User: A loop tryptophan stands out in this site on a bacterial quercetin dioxygenase-like cupin family protein.

The target is: MKPFYATGILLLLLTSVCSAQDAPQAAPQDALVKITRSGSQPPEIGIPDYYAGTVRKEALFDADEPSRVVGGVVTYEPGSRTAWHIHPLGQVLIISAGVGLVQQWGQPVQEVREGDIIWIPAGVKHWHGATDNSRMRHVAITEALDGKSVEWLEKVDQQDG

The starting 63-residue minibinder is: HREIYMTEKEYNRYIKILTGIINDLQSAYNKSGSPKEKKRALSRIKWLERAYADAEQAYEEQA

Predicted complex (target, then binder):
């Protein structure tokens, strides 16, 4: 009797196992600290549509859901810069090396240095890059809106400064 | 120094993008059943509206 109707018992056991065994889907990796090691990935090179000069993006990360934070480390060779752009929900820059430039449209260019923290408010048209004489490196931390963290605008004209 | 000039075409593109973001946040506001999420969306809309107003003022003032 018992050993020959395993099909019915198996269906009940599968139902019980499914409800009792969802614990293994809470993977240990979802609970662990994640480290993106410097130099562990080839850098992404900024494309000419959005950058002038040589710009390297590295240590790129997307935080796990439910966070919407994205970020990475960006290095600008001397004279290199972004196009004009905006961040739908703003951006933090942390200058980690060298001397850089930031400009909000309609305002003067400002020099930024190692240790400076820059808040770029949501929707503000701006650019940033290195000076002509110094490499610049920063951390960028940005919140995405519906998977979008940046809207690119026109390239910066060559400027004194 | 050519620091602040923006063509009419560049200005219109910027304003269109700001309006698009405001519309997306308004949609999120309208769809949310959470008072906390509604308040967050409204706060973000206010910041974008300030960026919009500042862009208009700066564009009107450029020579």
């Amino acid at each position: 009797m018992k050993p020959f109707y395993a099909t019915g018992i198996l269906l009940l056991l599968l139902t019980s196992v499914c409800s009792a065994q969802d614990a293994p889907q809470a993977a240990p990796q979802d609970a662990l600290v994640k480290i993106t090691r410097s130099g562990s990935q080839p850098p992404e090179i900024g494309i000419p549509d959005y950058y002038a000069g040589t710009v390297r993006k590295e240590a790129l990360f997307d935080a796990d859901e439910p966070s919407r934070v994205v970020g990475g480390v960006v290095t600008y060779e001397p004279g290199s810069r972004t196009a004009w752009h905006i961040h739908p929900l703003g951006q933090v820059l942390i200058i980690s090396a060298g001397v850089g430039l930031v400009q909000q449209w309609g305002q003067p260019v400002q020099e930024v240095r190692e240790g400076d923290i820059i808040w770029i408010p949501a929707g503000v048209k701006h650019w940033h890059g290195a000076t002509d004489n110094s490499r610049m490196r920063h951390v960028a931390i940005t919140e995405a809106l519906d998977g979008k963290s940046v809207e690119w605008l026109e390239k910066v004209d060559q400027q004194d400064g | 120094h050519r620091e602040i000039y923006m063509t009419e075409k560049e200005y219109n593109r910027y304003i269109k993008i700001l309006t698009g973001i405001i519309n997306d946040l308004q949609s999120a506001y309208n769809k949310s059943g959470s008072p906390k999420e509604k308040k967050r969306a409204l706060s973000r809309i206010k910041w974008l509206e300030r960026a919009y107003a500042d862009a208009e003022q700066a564009y009107e003032e450029q020579a």

How do they meet?

Advisor: All structures here are modelled, so every effect on binding is a prediction, not a measurement. That tryptophan, target W105, touches binder M6 and A58. The binder's first helix lies along target I86, P88, K125 and L153, and its second reaches target L89, A122 and E143. The baseline is the best design so far, initially this one.

User: Is L18N/I21F deleterious to binding?

Advisor: Yes, it is predicted to be. Binder F21 adds target I86 and E151 to its P88 contact, but polar N18 only grazes target G123, and binder Y14 loses its hydrogen bond to the target's K125 backbone. Those losses may outweigh the extra packing.

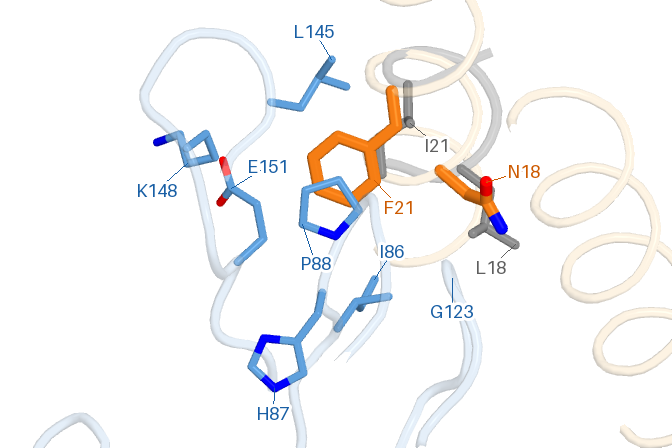
L18N/I21F near target I86, P88, G123 and E151, with old side chains gray, new ones orange and target residues blue. The close-ups each come from a single predicted structure, whose polar contacts are dashed; only those that persist from model to model count as bonds in the text.

User: Would I4L/Y5L be a stronger or weaker candidate?

Advisor: Neither; it is modelled as equivalent, so the baseline stays. Binder L4 settles against target W84, W105 and G106, where isoleucine made only glancing contact, without evident benefit. Position 5 still just brushes target W105.

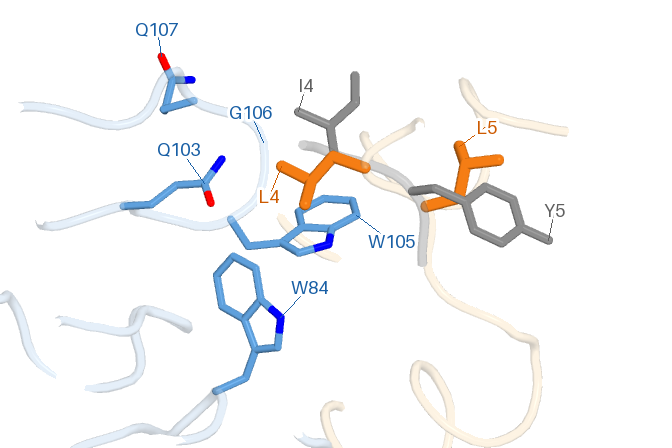
I4L/Y5L beside target W84, W105 and G106.

User: Should E3Y/I4N be considered a downgrade?

Advisor: No, a predicted upgrade, and it becomes the baseline. Binder E3 had no stable contact, whereas Y3 lies against target G106, Q107 and P108. Binder N4 meets target W84 and W105 and hydrogen-bonds to Q103 and the G106 backbone. The ring's broad surface, the amide's polar bonds or both could be responsible.

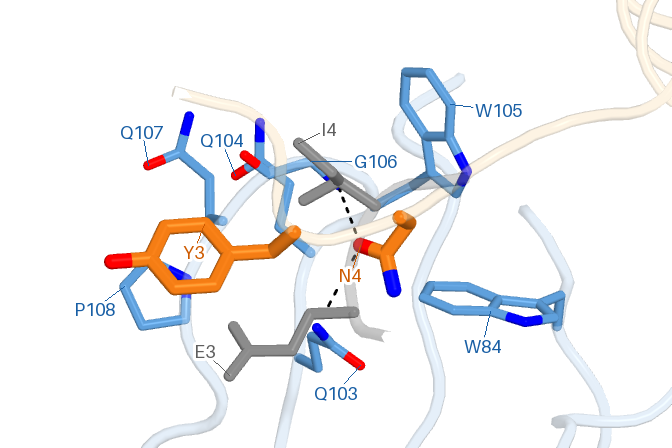
E3Y/I4N with target W84 and Q103 through P108.

User: Should I expect L18Q/Q62L to leave binding intact, or change it?

Advisor: Expect a change, much for the worse. No reliable bound arrangement emerges. Binder L18 rested on target G123 while Q62 hardly reached target W105, so I suspect the polar replacement at 18, though neither mutation is isolated.

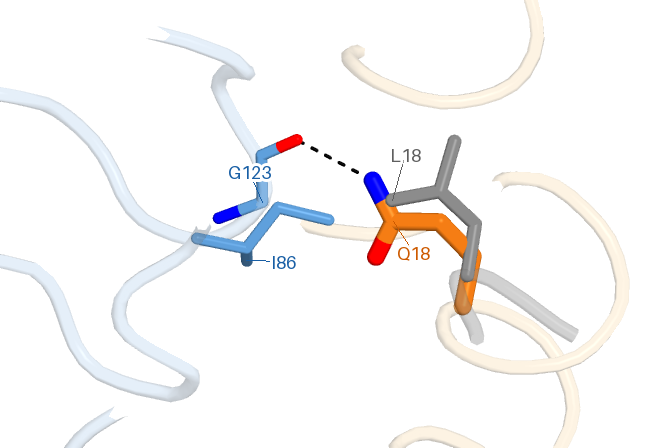
L18Q beside target I86 and G123.

User: Is Y5E/I17N/L18F bad news for binding?

Advisor: Yes, predicted binding suffers badly, and the binder's placement is uncertain. Binder I17 covered target I86 and E151, and L18 covered G123. Adding polarity at one and bulk at the other may spoil that fit, with Y5E's share unknown.

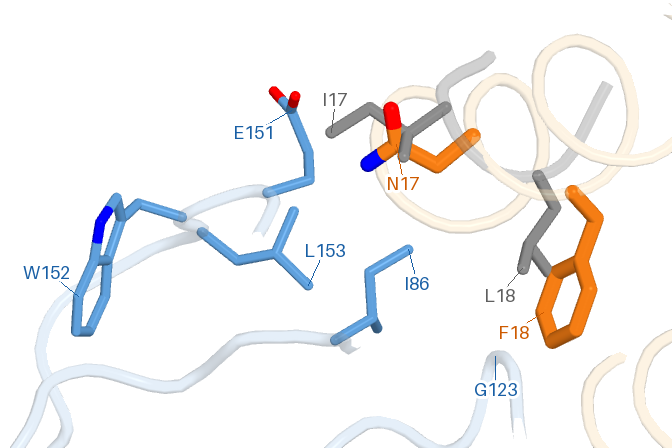
I17N/L18F near target I86, G123 and E151.

User: Does Y14Q/R44Q harm binding?

Advisor: Yes, severely in the prediction, which gives no dependable complex. Binder Y14 sat against target I86, K125 and L153, hydrogen-bonding to the G123 and K125 backbones, while binder R44 formed a salt bridge with target E143. Glutamine offers neither ring nor charge, so either loss could matter.

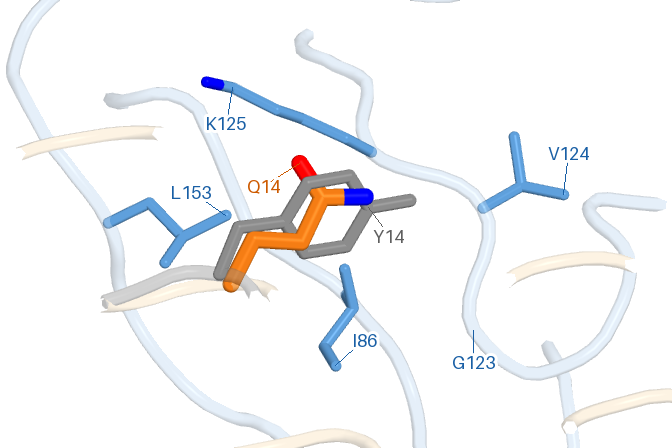
Y14Q laid onto the earlier design's pose, near target I86, G123, K125 and L153.

User: Is Y3D/M6Q/L48K a stronger or weaker candidate?

Advisor: Far weaker, the modelling suggests, with no trustworthy docking. Binder Y3 lay along target G106 to P108, M6 against W105 and K125, and L48 against A122. Charged or polar replacements plausibly suit these packing roles poorly.

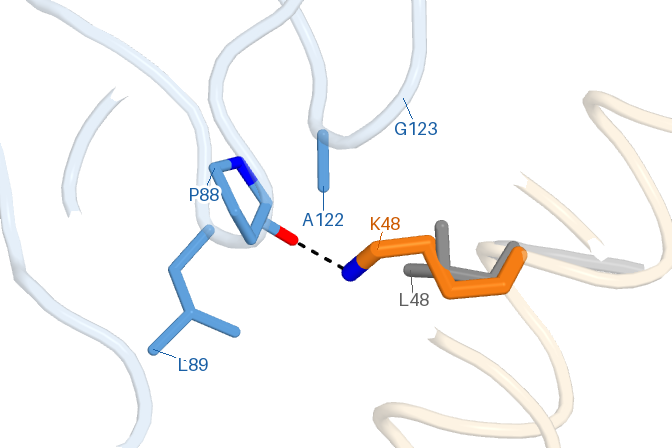
L48K near target P88, L89, A122 and G123.

User: Would you call I17V/L18A a downgrade?

Advisor: Yes, a large predicted one. Binder V17 trades target I86 for L153, A18 loses target G123, and binder Y14 no longer bonds to the target backbone. New contacts, including a salt bridge from binder D24 to target K148, do not compensate. The larger side chains may help hold Y14 in place.

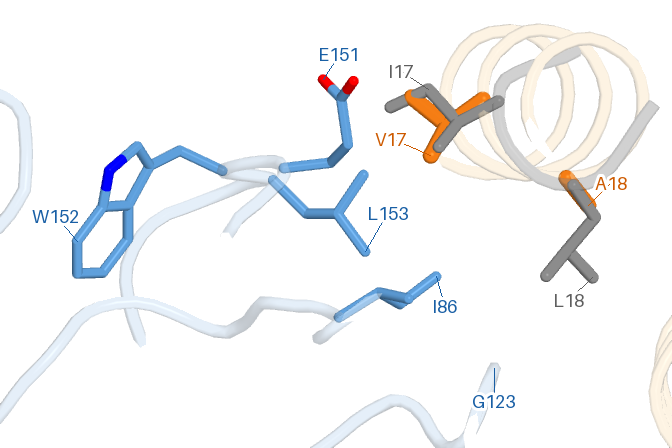
I17V/L18A with target I86, G123, E151 and L153.

User: Will R13K/D24K leave binding as it is?

Advisor: It improves predicted binding, and both mutations join the baseline. Binder K13 preserves arginine's hydrogen bond to the target's W152 backbone and its contact with L153. Binder D24 sat near the equally negative target D146, whereas K24 leans on target L145. Relief of that repulsion is a likely, though unisolated, explanation.

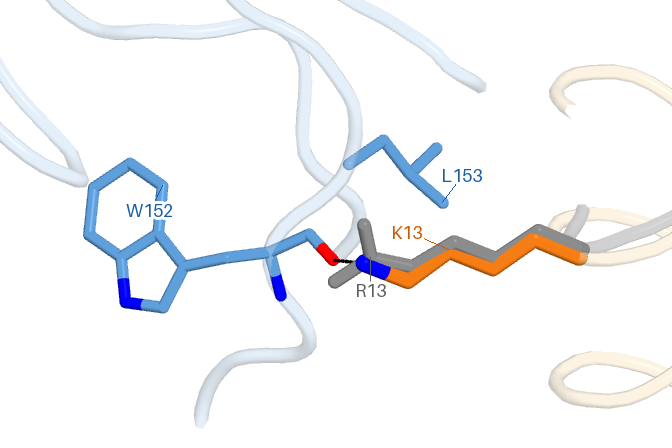
R13K beside target W152 and L153.

User: Plainly, is Y5I/A41L/A51V bad news?

Advisor: No, good news: computed binding rises, making this the baseline. Binder V51 keeps alanine's contact with target G123, I5 only skims W105, and L41 has no lasting target contact. Meanwhile, unmutated binder W47 now rests on target P121 and A122 and hydrogen-bonds to the A122 backbone. Together the mutations may seat the second helix better.

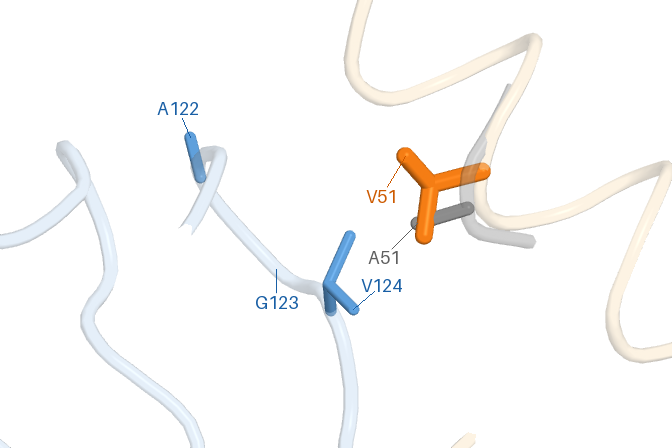
A51V near target A122, G123 and V124.

User: Is K13L/V51Y deleterious?

Advisor: Yes, strongly so by prediction. Binder L13 retains target L153 but loses the bond to W152. Binder Y51 extends across target G123 to V124, and binder Y14 loses its bond to the K125 backbone. Lost hydrogen bonding, crowding by the new ring or both may be to blame.

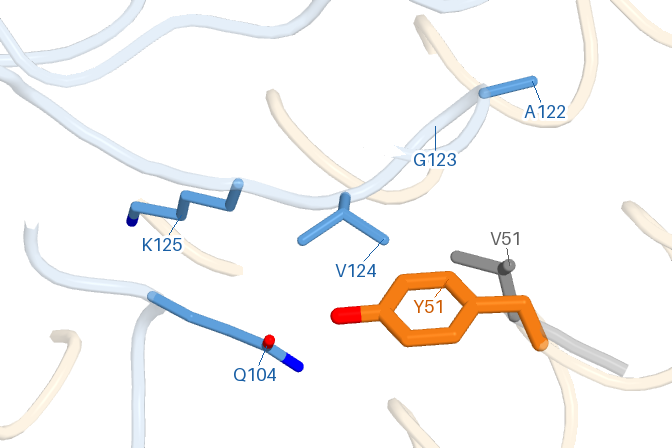
V51Y near target Q104 and A122 through K125.

User: Would Y14D/L48I make a stronger or weaker design?

Advisor: Weaker, as modelled. Binder D14 gains a salt bridge with target K125, but gives up tyrosine's backbone bonds and its I86 and L153 contacts, and sits near negative target E154. Binder I48 still touches target A122. A charge pair seems a poor substitute for the tyrosine.

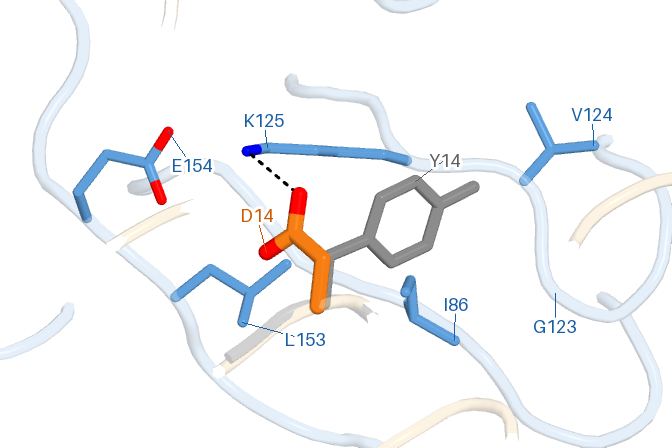
Y14D among target I86, K125, L153 and E154.

User: Does E10L/R40Y count as a downgrade?

Advisor: Yes, the prediction is a steep one. Binder L10 keeps touching target E154 without glutamate's repulsion, and Y40 faintly reaches target E143 where arginine had no regular partner. Binder N4 swaps a hydrogen bond from target G106 to W105. These contacts do not explain so large a drop.

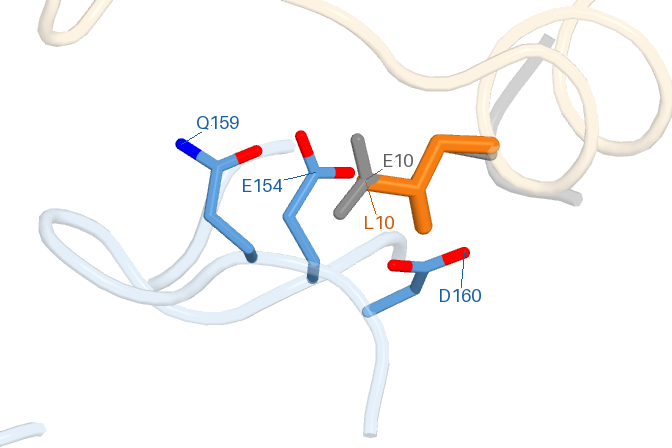
E10L near target E154, Q159 and D160.

User: Should binding stay intact with I5L/Y14E?

Advisor: No, it is expected to worsen sharply, with no credible binding position. Binder position 5 had little contact and accepted leucine earlier. That points toward Y14E, which puts a charge where a ring covered nonpolar target I86 and L153.

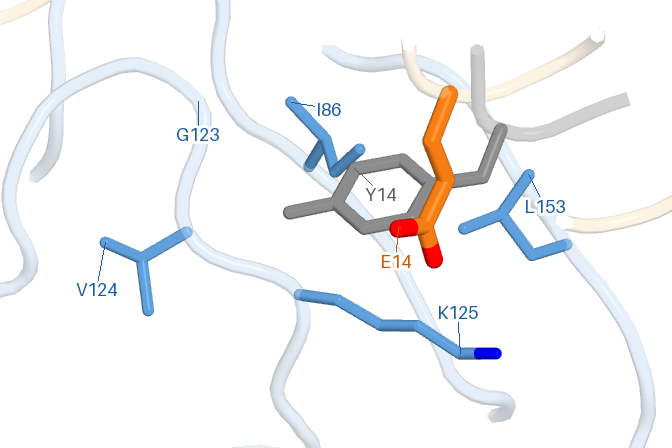
Y14E with target I86, G123, K125 and L153.

User: Does I5W/I21V spell trouble?

Advisor: No, the predicted news is neutral, and the baseline stands. Binder V21 keeps isoleucine's contact with target P88, and even tryptophan at 5 scarcely meets W105. Binder R2 gains a salt bridge to target D157 while N4 leaves W84 and W105, shifts that may offset each other.

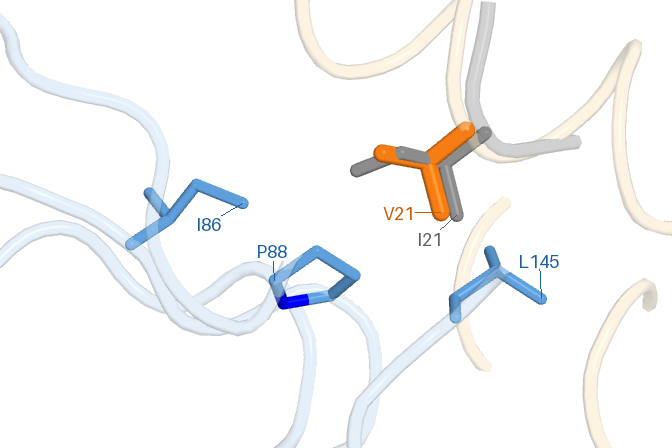
I21V beside target I86, P88 and L145.

User: Is N4L/I21R/W47I damaging to binding?

Advisor: Yes, the computed damage is large. Binder L4 cannot make asparagine's side-chain hydrogen bonds, which in this baseline go to target G106 and D160, and neighboring Y3 loses its packing. Binder R21 leaves target P88, and I47 keeps only a trace of tryptophan's contact with A122. Any of these could contribute.

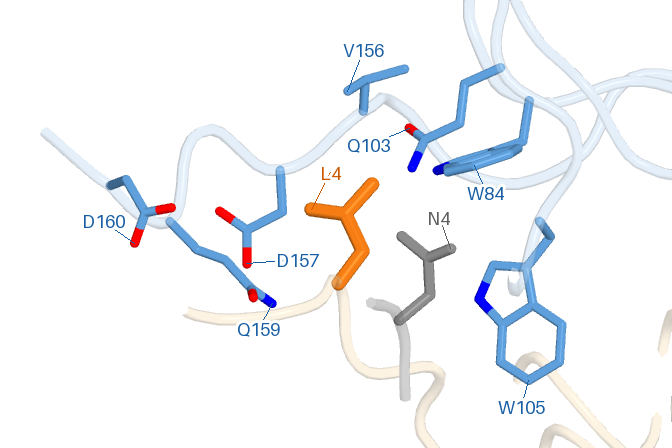
N4L near target W84, Q103, W105 and D160.

User: Stronger or weaker with Y14L/V51W?

Advisor: Much weaker, by the prediction. Binder L14 still meets target I86 and K125, but loses L153 and has no hydroxyl for the backbone bonds. Binder W51 adds target V124 and its own bond to the G123 backbone, which apparently cannot replace them; its bulk may also hurt.

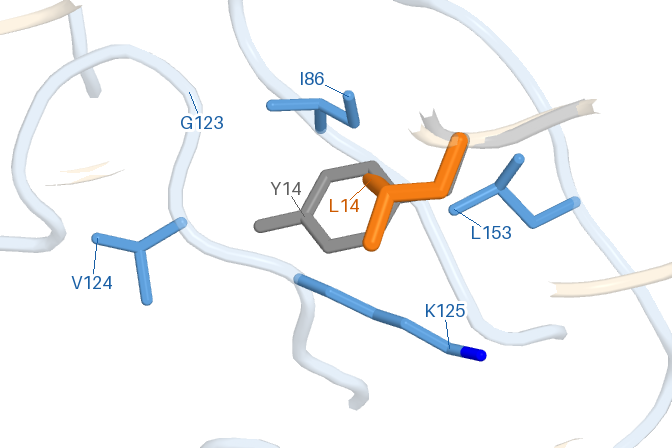
Y14L among target I86, G123, K125 and L153.

User: Is E10H/Y14P a step down from the baseline?

Advisor: Yes, a long predicted step down, leaving the binding mode unresolved. Proline removes binder Y14's ring and hydroxyl and tends to disrupt helices. The effect of replacing binder E10, beside target E154, cannot be separated out.

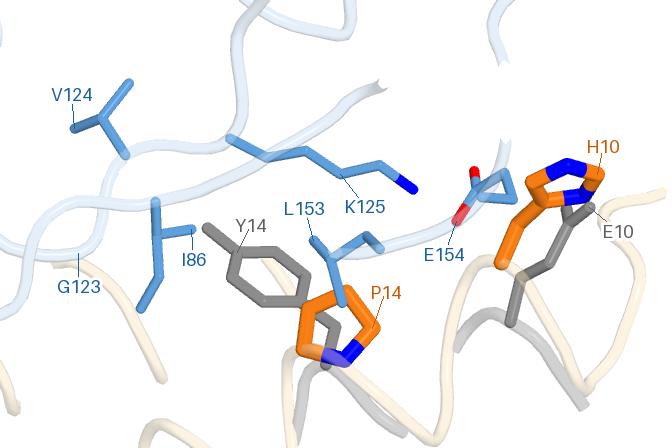
E10H/Y14P laid onto the earlier design's pose, near target I86, K125, L153 and E154.

User: Would R44V/W47M preserve binding or change it?

Advisor: Modelled binding becomes far worse, with no convincing fit. Valine cannot reproduce binder R44's salt bridge to target E143, and methionine lacks the ring and hydrogen-bond donor that binder W47 offered target P121 and A122. Either change could loosen the second helix's hold.

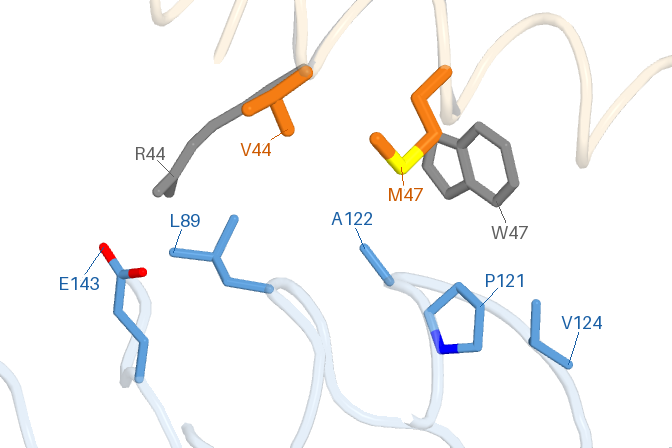
R44V/W47M laid onto the earlier design's pose, near target L89, P121, A122 and E143.

User: Which design is best overall?

Advisor: The one carrying E3Y/I4N/Y5I/R13K/D24K/A41L/A51V. It is predicted to bind far better than the start, with a confidently modelled interface.

Its sequence is: HRYNIMTEKEYNKYIKILTGIINKLQSAYNKSGSPKEKKRLLSRIKWLERVYADAEQAYEEQA

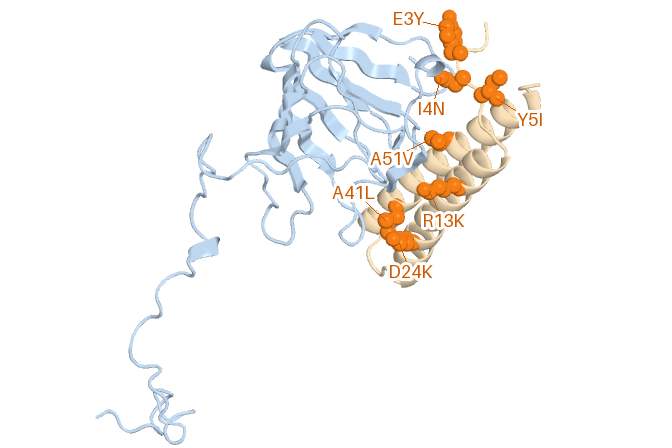
The whole final complex, target pale blue and binder pale orange, with side chains that differ from the start as orange spheres.

User: What does this target want from a binder?

Advisor: The mutations come in groups, so individual preferences are inferences. Most consistently, the predictions favor tyrosine at binder position 14, packing against target I86, K125 and L153 while bonding to the G123 and K125 backbones. Along the same helix they favor aliphatic binder I17 and L18, isoleucine or valine at 21, a hydrogen-bond donor such as lysine or arginine at 13, and lysine over aspartate at 24, near target D146.

In the binder's opening loop, they favor aromatic Y3, hydrogen-bonding N4 and nonpolar M6 around target W105, while position 5 seems permissive. On the second helix, they favor positive R44 facing target E143, with aromatic W47, aliphatic L48 and compact V51 covering target P121 to G123.

They argue against replacing binder Y14, shrinking 17 and 18 or making them polar, putting charges at 3, 21 or 48, and placing large rings at 51. Extra contacts repeatedly fail to rescue predicted binding in designs where Y14's hydrogen bonds to the target backbone are disrupted.